The target is a bacterial calcium binding protein.

Target sequence: MSRSKRATIDALIAEATVDCYNDSECVTGFYTMLEDNLAVPFRTAVLGVDVTVTGVDLGVDDQITAVCTRDRAKQRVPVLDLPLPTPPPDGVQWIDAYRHWLRGM

Starting nanobody (VHH), numbered sequentially along the chain: EVQLVESGGGLVQPGRSLTLSCAASGFTSNILAMGWYRQAPGKQRELVAAILGGWEIYADSVKGRFTISRDNAKNSIYLQMNSLRPEDTALYYCAAKTASSSSEYWGQGTQVTVSS

Predicted structure:
């Protein structure tokens, strides 16, 4: 990771986790940034299964999930597990920041 | 080591049934999807059926005849193939997709031959 990209990610992490006192509050901070900034809806595919991502949700286990729909049914996929399309939607920098924050823990 | 091992292929007469199994082992990350693909000689590999969570999809050519199922406790998927036709003759591969998106895993394949 370049110094410039790392500095940008660190700034995003700092913004998402402002005033957080524990890991759960930090996850909520990242959830808030994703809810506010991830451009939905967007399409992606998992092993040839086309799905539409319509939003993000925060589970009872403090896991941020993408809300995926197909054939009028809904499924939640951990947001860090979600394959991103090319080009990616606006707001994916917050997914990158969340991934980096988790790896640094 | 990550492995997908298919079994259950063989030679069957048209109209008969066959069940394929795929056992997954060595996975350390979440498996988002598993599926069956097939490749006949001289043709491109094509999707047969896949599971993503609770969603099942099928190729049009197998709808109503094939059923995919998953046993999470055994980390396995199955393909029940009913009313087999000569056109179903192919090498059948198990595939899995994990969260890292850069990795798709494939088995070695199991041959299904439908012949009179």
């Amino acid at each position: 990771m370049s110094r410039s990209k790392r500095a940008t990610i660190d700034a995003l992490i700092a913004e998402a986790t402002v005033d957080c006192y524990n890991d759960s509050e930090c996850v909520t901070g990242f959830y808030t940034m994703l809810e506010d900034n991830l451009a939905v809806p967007f399409r992606t595919a998992v092993l040839g299964v086309d799905v539409t991502v319509t939003g993000v949700d925060l589970g009872v286990d403090d896991q941020i999930t993408a809300v995926c729909t197909r054939d009028r049914a809904k499924q939640r996929v951990p947001v860090l597990d979600l394959p991103l399309p090319t080009p990616p939607p606006d707001g994916v920098q917050w997914i990158d920041a969340y991934r980096h924050w988790l790896r640094g823990m | 080591e990550v492995q997908l091992v298919e079994s259950g292929g063989g030679l069957v007469q048209p109209g008969r049934s066959l069940t394929l199994s795929c056992a997954a082992s060595g996975f350390t990350s979440n498996i988002l999807a598993m599926g069956w693909y097939r490749q006949a000689p001289g043709k491109q590999r094509e999707l047969v059926a896949a599971i993503l969570g609770g969603w099942e999809i099928y190729a049009d050519s197998v709808k109503g005849r094939f059923t995919i199922s998953r046993d999470n406790a055994k980390n396995s998927i199955y393909l029940q193939m009913n009313s087999l036709r000569p056109e179903d003759t192919a090498l059948y591969y198990c595939a899995a997709k994990t969260a890292s998106s850069s990795s798709e895993y494939w088995g070695q394949g199991t041959q299904v031959t439908v012949s009179s």

All structures and outcomes described here are computed predictions, plausible but not checked by experiment.

## Design 1: E104F

E104F replaces an acidic residue in the binder's CDR3 with an aromatic one. The starting nanobody, our first baseline, has no reliable placement on the target, so E104 has no contacts to assign. The design scores below the baseline and is dropped. It is also unplaced, leaving no structural explanation.

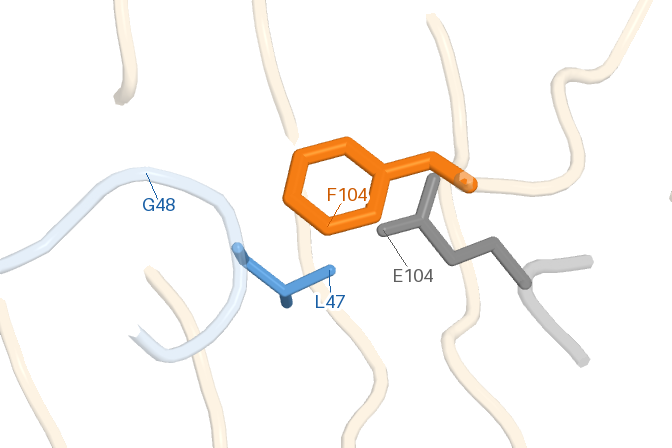
E104F near target L47 and G48, with the old side chain in gray, the new one in orange and target residues in blue. Each close-up shows one of several predicted models, with close polar atoms joined by dashes; the text goes by what most predictions agree on, which may be fewer bonds.

## Design 2: G35L and A99S

G35L adds a branched side chain in CDR1, and A99S adds a hydroxyl in CDR3. Neither original residue has known contacts. Together the mutations are predicted to weaken binding. The binding mode remains uncertain, and either change could be responsible.

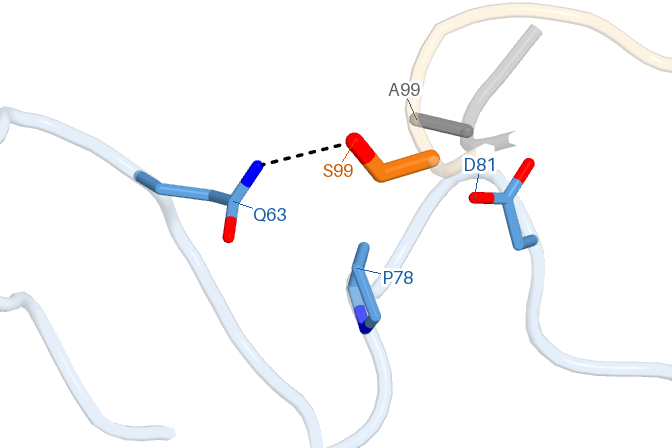
A99S near target Q63, P78 and D81, with the old binder overlaid on the new pose.

## Design 3: W55Y

In CDR2 of the still unplaced binder, W55Y trades tryptophan for a smaller, more polar aromatic residue. The result falls below the baseline. No dependable contacts emerge to say why, though the loss of ring surface may matter.

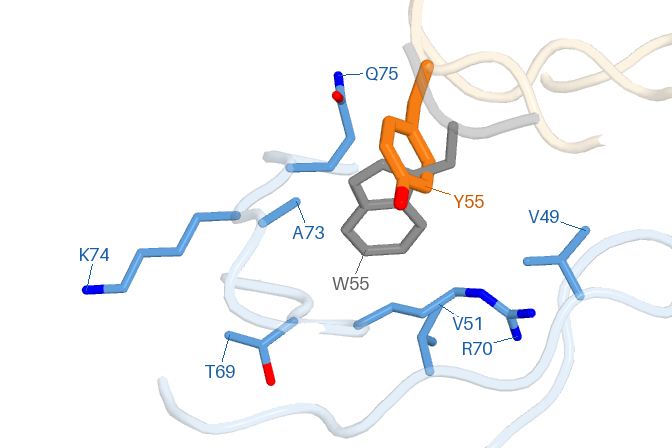
W55Y among target V49, V51, R70 and Q75.

## Design 4: G53A and S101K

G53A adds a methyl group in CDR2, and S101K puts a positive charge in CDR3, both at positions without assigned partners. Predicted binding is essentially unchanged. The nanobody still finds no settled position, and neither mutation is kept.

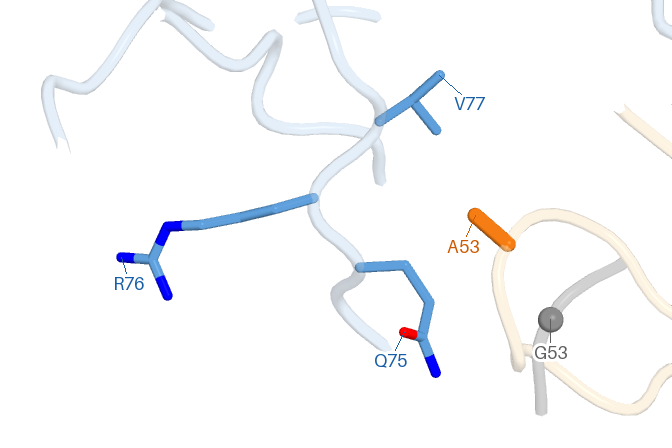
G53A beside target Q75, R76 and V77.

## Design 5: A99N

A99N gives the binder a polar amide in place of a CDR3 alanine whose contacts are unknown. This design scores level with the baseline. Its placement is still unresolved, so the starting sequence stays.

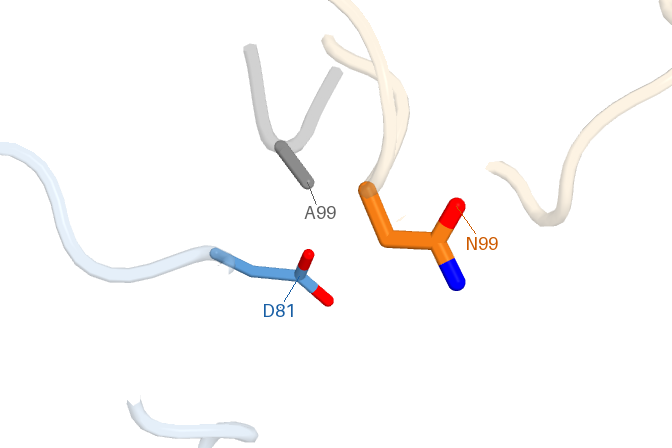
A99N next to target D81.

## Design 6: K97Q and S100A

K97Q exchanges a positive charge for a neutral amide, and S100A removes a hydroxyl. Neither CDR3 residue has defined contacts beforehand. The pair scores above the starting sequence and becomes the baseline.

The model now places the nanobody with confidence. Binder Q97 lies against target V46 and L47 and hydrogen bonds to the L47 backbone, while binder A100 grazes target L80, D81, L82 and R99. Glutamine plausibly suits this spot because it can satisfy a backbone group without bringing a charge against hydrophobic side chains. Its effect cannot be separated from that of S100A, however.

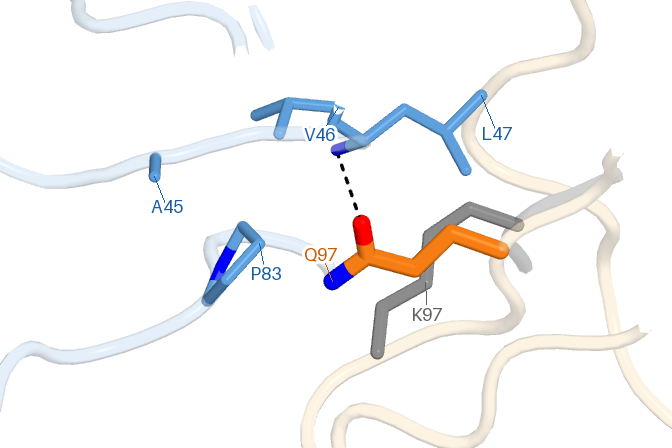
K97Q with target A45, V46, L47 and P83.

## Design 7: N30L and L52K

N30L changes a CDR1 residue that just brushes target D81. L52K changes a CDR2 leucine resting on target V46 and V77. Binding is predicted to weaken sharply, and both are discarded. The nanobody loses its defined placement. A charged lysine against two valines is a likely cause, although N30L may contribute.

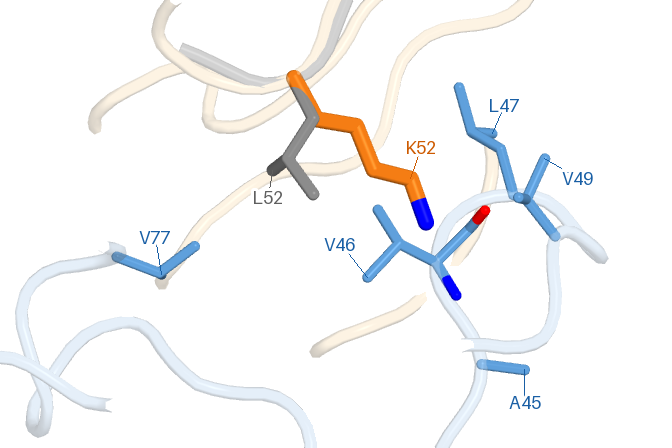
L52K overlaid on the earlier pose, near target V46, L47, V49 and V77.

## Design 8: M34I and A99K

M34I puts a shorter, branched side chain in CDR1, where methionine makes marginal contact with target L47. A99K lengthens a CDR3 residue that sits against target D81. The design scores far above the baseline, and both mutations are carried forward.

Each new residue keeps its predecessor's partner. Elsewhere, binder L52 gains contact with target V49, binder L32 leaves target P83, and the backbone of binder W55 loses a hydrogen bond to target Q75. Lysine may complement the negative charge of D81, though no salt bridge is modelled. Isoleucine may act by supporting the shape of CDR1. This design alone cannot divide the credit.

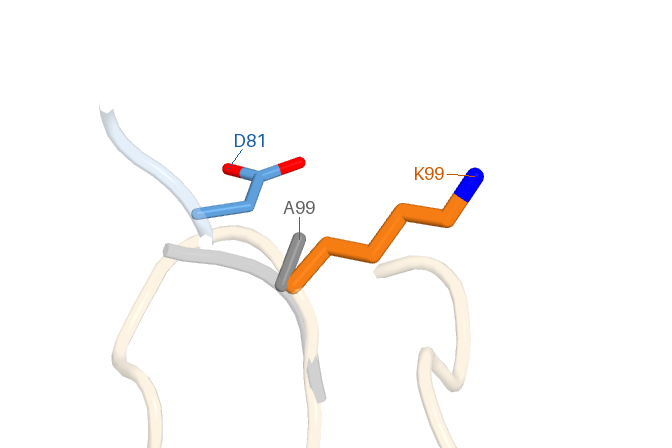
A99K beside target D81, with the old binder overlaid on the new pose.

## Design 9: G53R and A100S

G53R puts a long, charged side chain on a CDR2 glycine that skims target Q75. A100S restores serine where alanine lightly touches target D81. The combination is predicted to weaken binding and is not kept.

Binder R53 meets target V77 and P78, S100 forms a backbone-to-backbone hydrogen bond with target D81, and L32 regains target P83. However, binder L52 and G54 lose their backbone hydrogen bonds to target Q75, and L52 leaves target V49. The new contacts apparently fail to make up for disturbing CDR2.

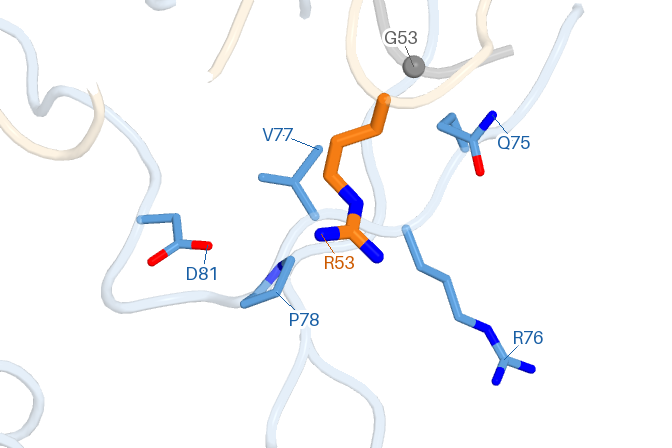
G53R with target Q75, V77, P78 and D81.

## Design 10: A50S

A50S adds a hydroxyl to a CDR2 residue at the edge of contact with target V49. There is no appreciable change in predicted binding, so alanine stays. Serine touches V49 just as lightly, while binder A33 loses its packing against target L47. The position seems to tolerate either small residue.

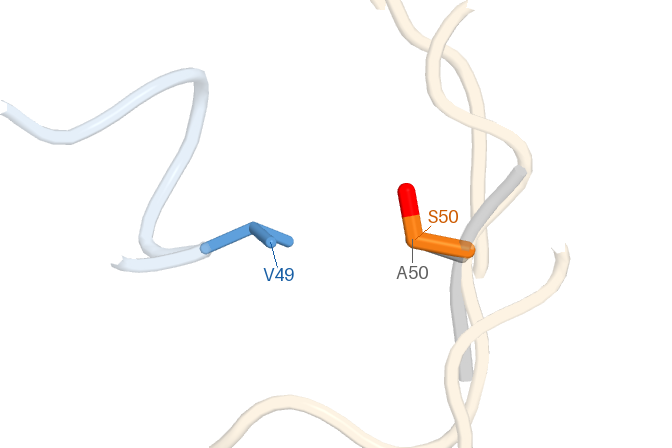
A50S next to target V49.

## Design 11: L52H

L52H alters the binder leucine that lies against target V46 and V49 and bonds through its backbone to target Q75. This design scores far below the baseline, and its binding mode can no longer be assigned. A flat, polar ring probably fits the valines poorly. That agrees with the design containing L52K, and here no second mutation clouds the result.

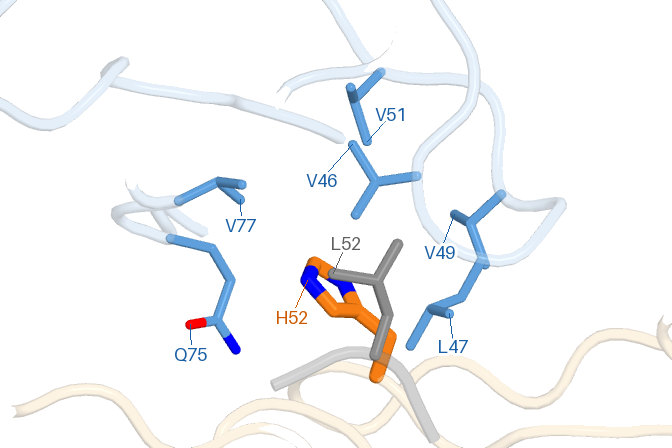
L52H among target V46, V49, Q75 and V77.

## Design 12: E104R

E104R reverses the charge of a CDR3 residue that rests on target L47. The mutation is predicted to strengthen binding greatly, giving a new baseline.

Binder R104 still lies against target L47. Binder L32 now contacts target D81 and the A100 backbone hydrogen bonds to the D81 backbone, while binder L52 loses target V49. Arginine may keep the packing through its long aliphatic stem while easing repulsion from a target that is acidic overall. Removing the acid with E104F did not help, so the positive charge may matter, although that test used a different background.

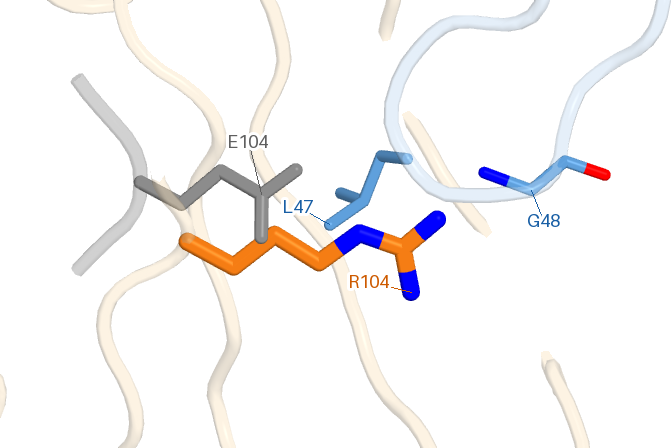
E104R beside target L47 and G48.

## Design 13: W55H

W55H shrinks a CDR2 tryptophan that spreads across target C68, T69, R70, A73, K74 and Q75. Predicted binding weakens severely, and the baseline stands. The variant has no trustworthy placement. Histidine is probably too small and polar to cover this surface, in keeping with the earlier result for tyrosine.

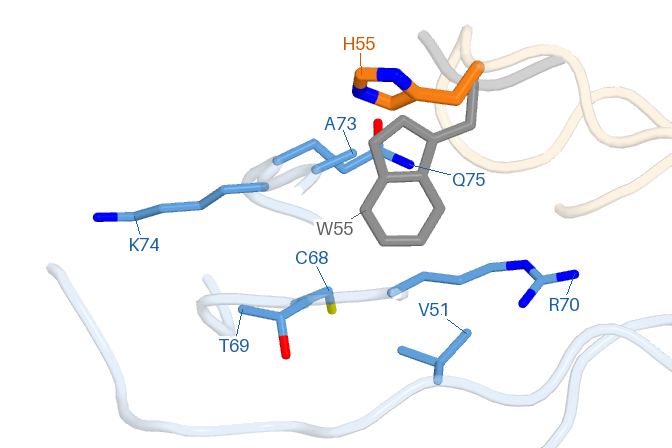
W55H overlaid on the earlier pose, near target C68, R70, A73 and Q75.

## Design 14: Q97W

Q97W puts a large aromatic group in CDR3, where glutamine contacts target V46 and L47 and hydrogen bonds to the L47 backbone. The design lands far below the baseline. No reliable complex remains to inspect, but tryptophan probably crowds the site and cannot reproduce the amide's hydrogen bond. Hydrophobic neighbors do not always call for a larger hydrophobic residue.

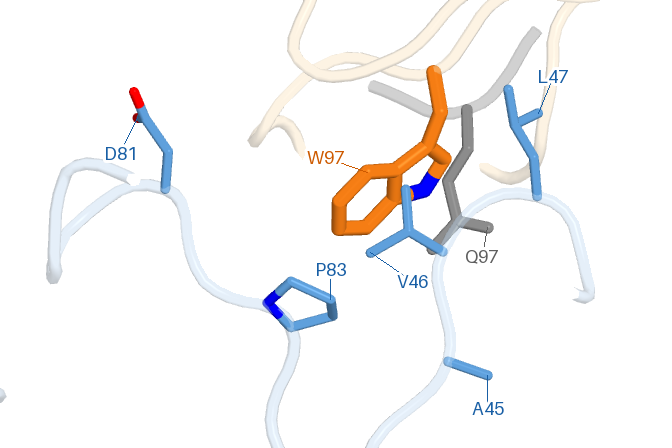
Q97W with target V46, L47, D81 and P83.

## Design 15: I57T and K99V

I57T makes a CDR2 residue lying on target V49 and R70 smaller and more polar. K99V removes the binder's positive charge next to target D81. Together they are predicted to weaken binding greatly, and the placement becomes uncertain. Reduced hydrophobic contact, lost charge complementarity or both could be responsible.

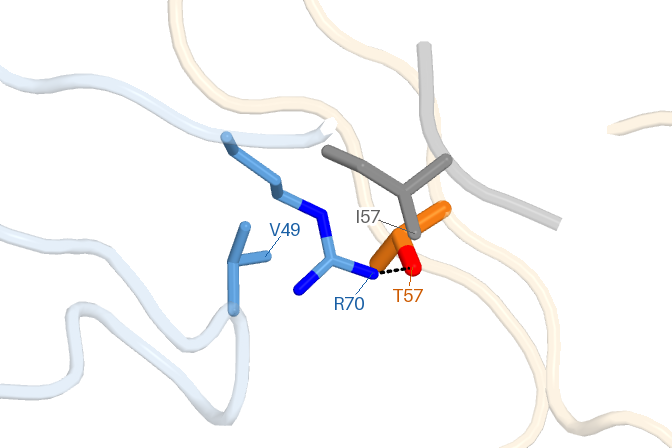
I57T beside target V49 and R70.

## Design 16: W55F and I57K

W55F puts a smaller ring where binder tryptophan covers target C68 to R70 and A73 to Q75. I57K adds a charge where isoleucine meets target V49 and R70. The pair scores far below the baseline and is dropped.

Binder F55 keeps the tryptophan's partners and adds target V51. Binder K57 keeps the isoleucine's partners, hydrogen bonds to the target G48 backbone and forms a salt bridge with target D50. Binder A33, L47 and L52 also gain contact with target V46, G48 and V49, respectively. These contacts do not explain the outcome. A smaller aromatic surface, or the cost of stripping water from lysine, might outweigh them.

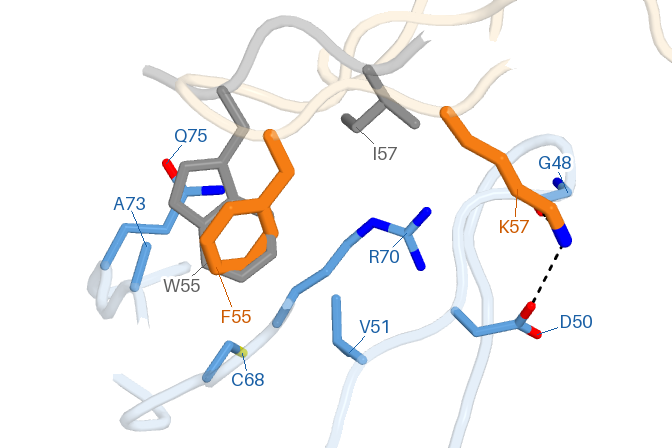
W55F and I57K with target G48, D50, V51, R70 and Q75.

## Design 17: A95W

A95W adds considerable bulk at the base of CDR3, where alanine only just reaches target L47. The model predicts much weaker binding and cannot settle on a placement. There is probably too little room for tryptophan, which may displace the binder residues surrounding target L47.

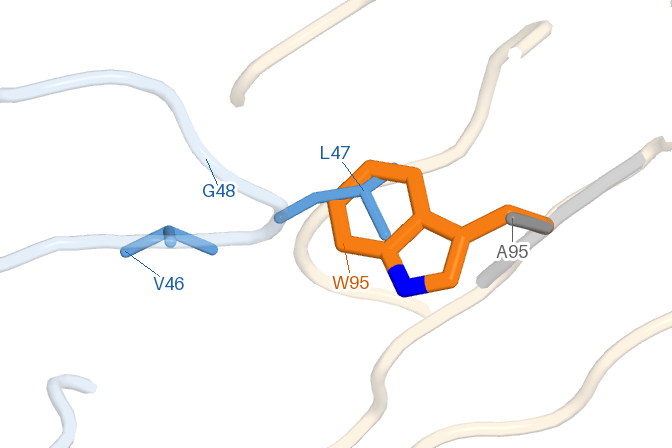
A95W overlaid on the earlier pose, near target V46, L47 and G48.

## Design 18: I34M

I34M returns a CDR1 isoleucine, in slight contact with target L47, to the original methionine. The reversion scores far below the baseline, so isoleucine stays. The defined binding mode disappears as well. This single change shows that I34 matters to the prediction in the current background. Its faint contact cannot explain so large an effect, which suggests a role in the nanobody's internal packing.

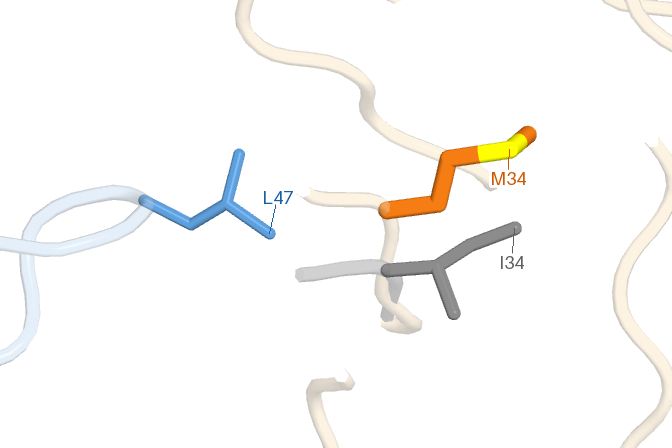
I34M next to target L47.

## What the predictions favor

The best binder is design 12, which carries M34I, K97Q, A99K, S100A and E104R and scores far above the starting nanobody.

Final sequence: EVQLVESGGGLVQPGRSLTLSCAASGFTSNILAIGWYRQAPGKQRELVAAILGGWEIYADSVKGRFTISRDNAKNSIYLQMNSLRPEDTALYYCAAQTKASSSRYWGQGTQVTVSS

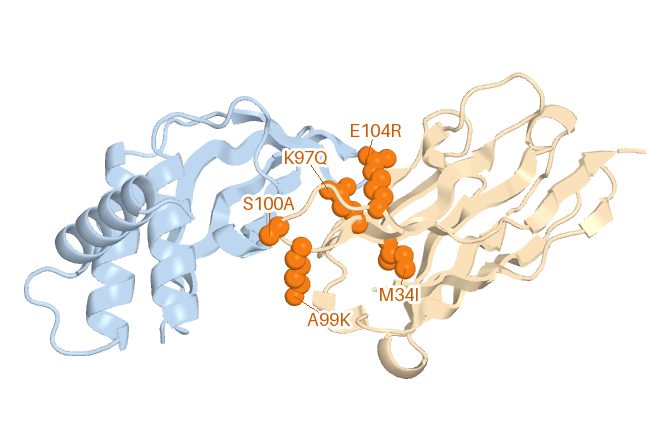
The final complex, with the target in pale blue, the binder in pale orange and side chains that differ from the start as orange spheres.

The predictions favor a binder that closely surrounds target V46 and L47. In the confidently modelled final complex, binder L32 and L52 lie against V46, A33 and R104 against L47, and Q97 against both. Binder Q97 and framework Y37 also hydrogen bond to the target L47 backbone. The preferred binder residues here are an aliphatic side chain at 52, a neutral amide at 97 and arginine at 104, supported by isoleucine at 34 and a small residue at 95.

Along the target segment from C68 to Q75, the model favors the broad ring of binder W55, with hydrophobic I57 against target V49 and R70. The backbones of binder L52 and G54 bond to target Q75, an arrangement that a small residue at 53 may help preserve. Target D81 is met by binder L32, K99 and the A100 backbone, although neither A99K nor S100A is tested alone.

The predictions argue against polar or charged residues at binder position 52, smaller rings at 55, tryptophan at 95 or 97, and methionine at 34. Polar replacements at 57 also look unfavorable, on the evidence of paired mutations only. Extra contacts, even a salt bridge, are not enough by themselves to strengthen predicted binding.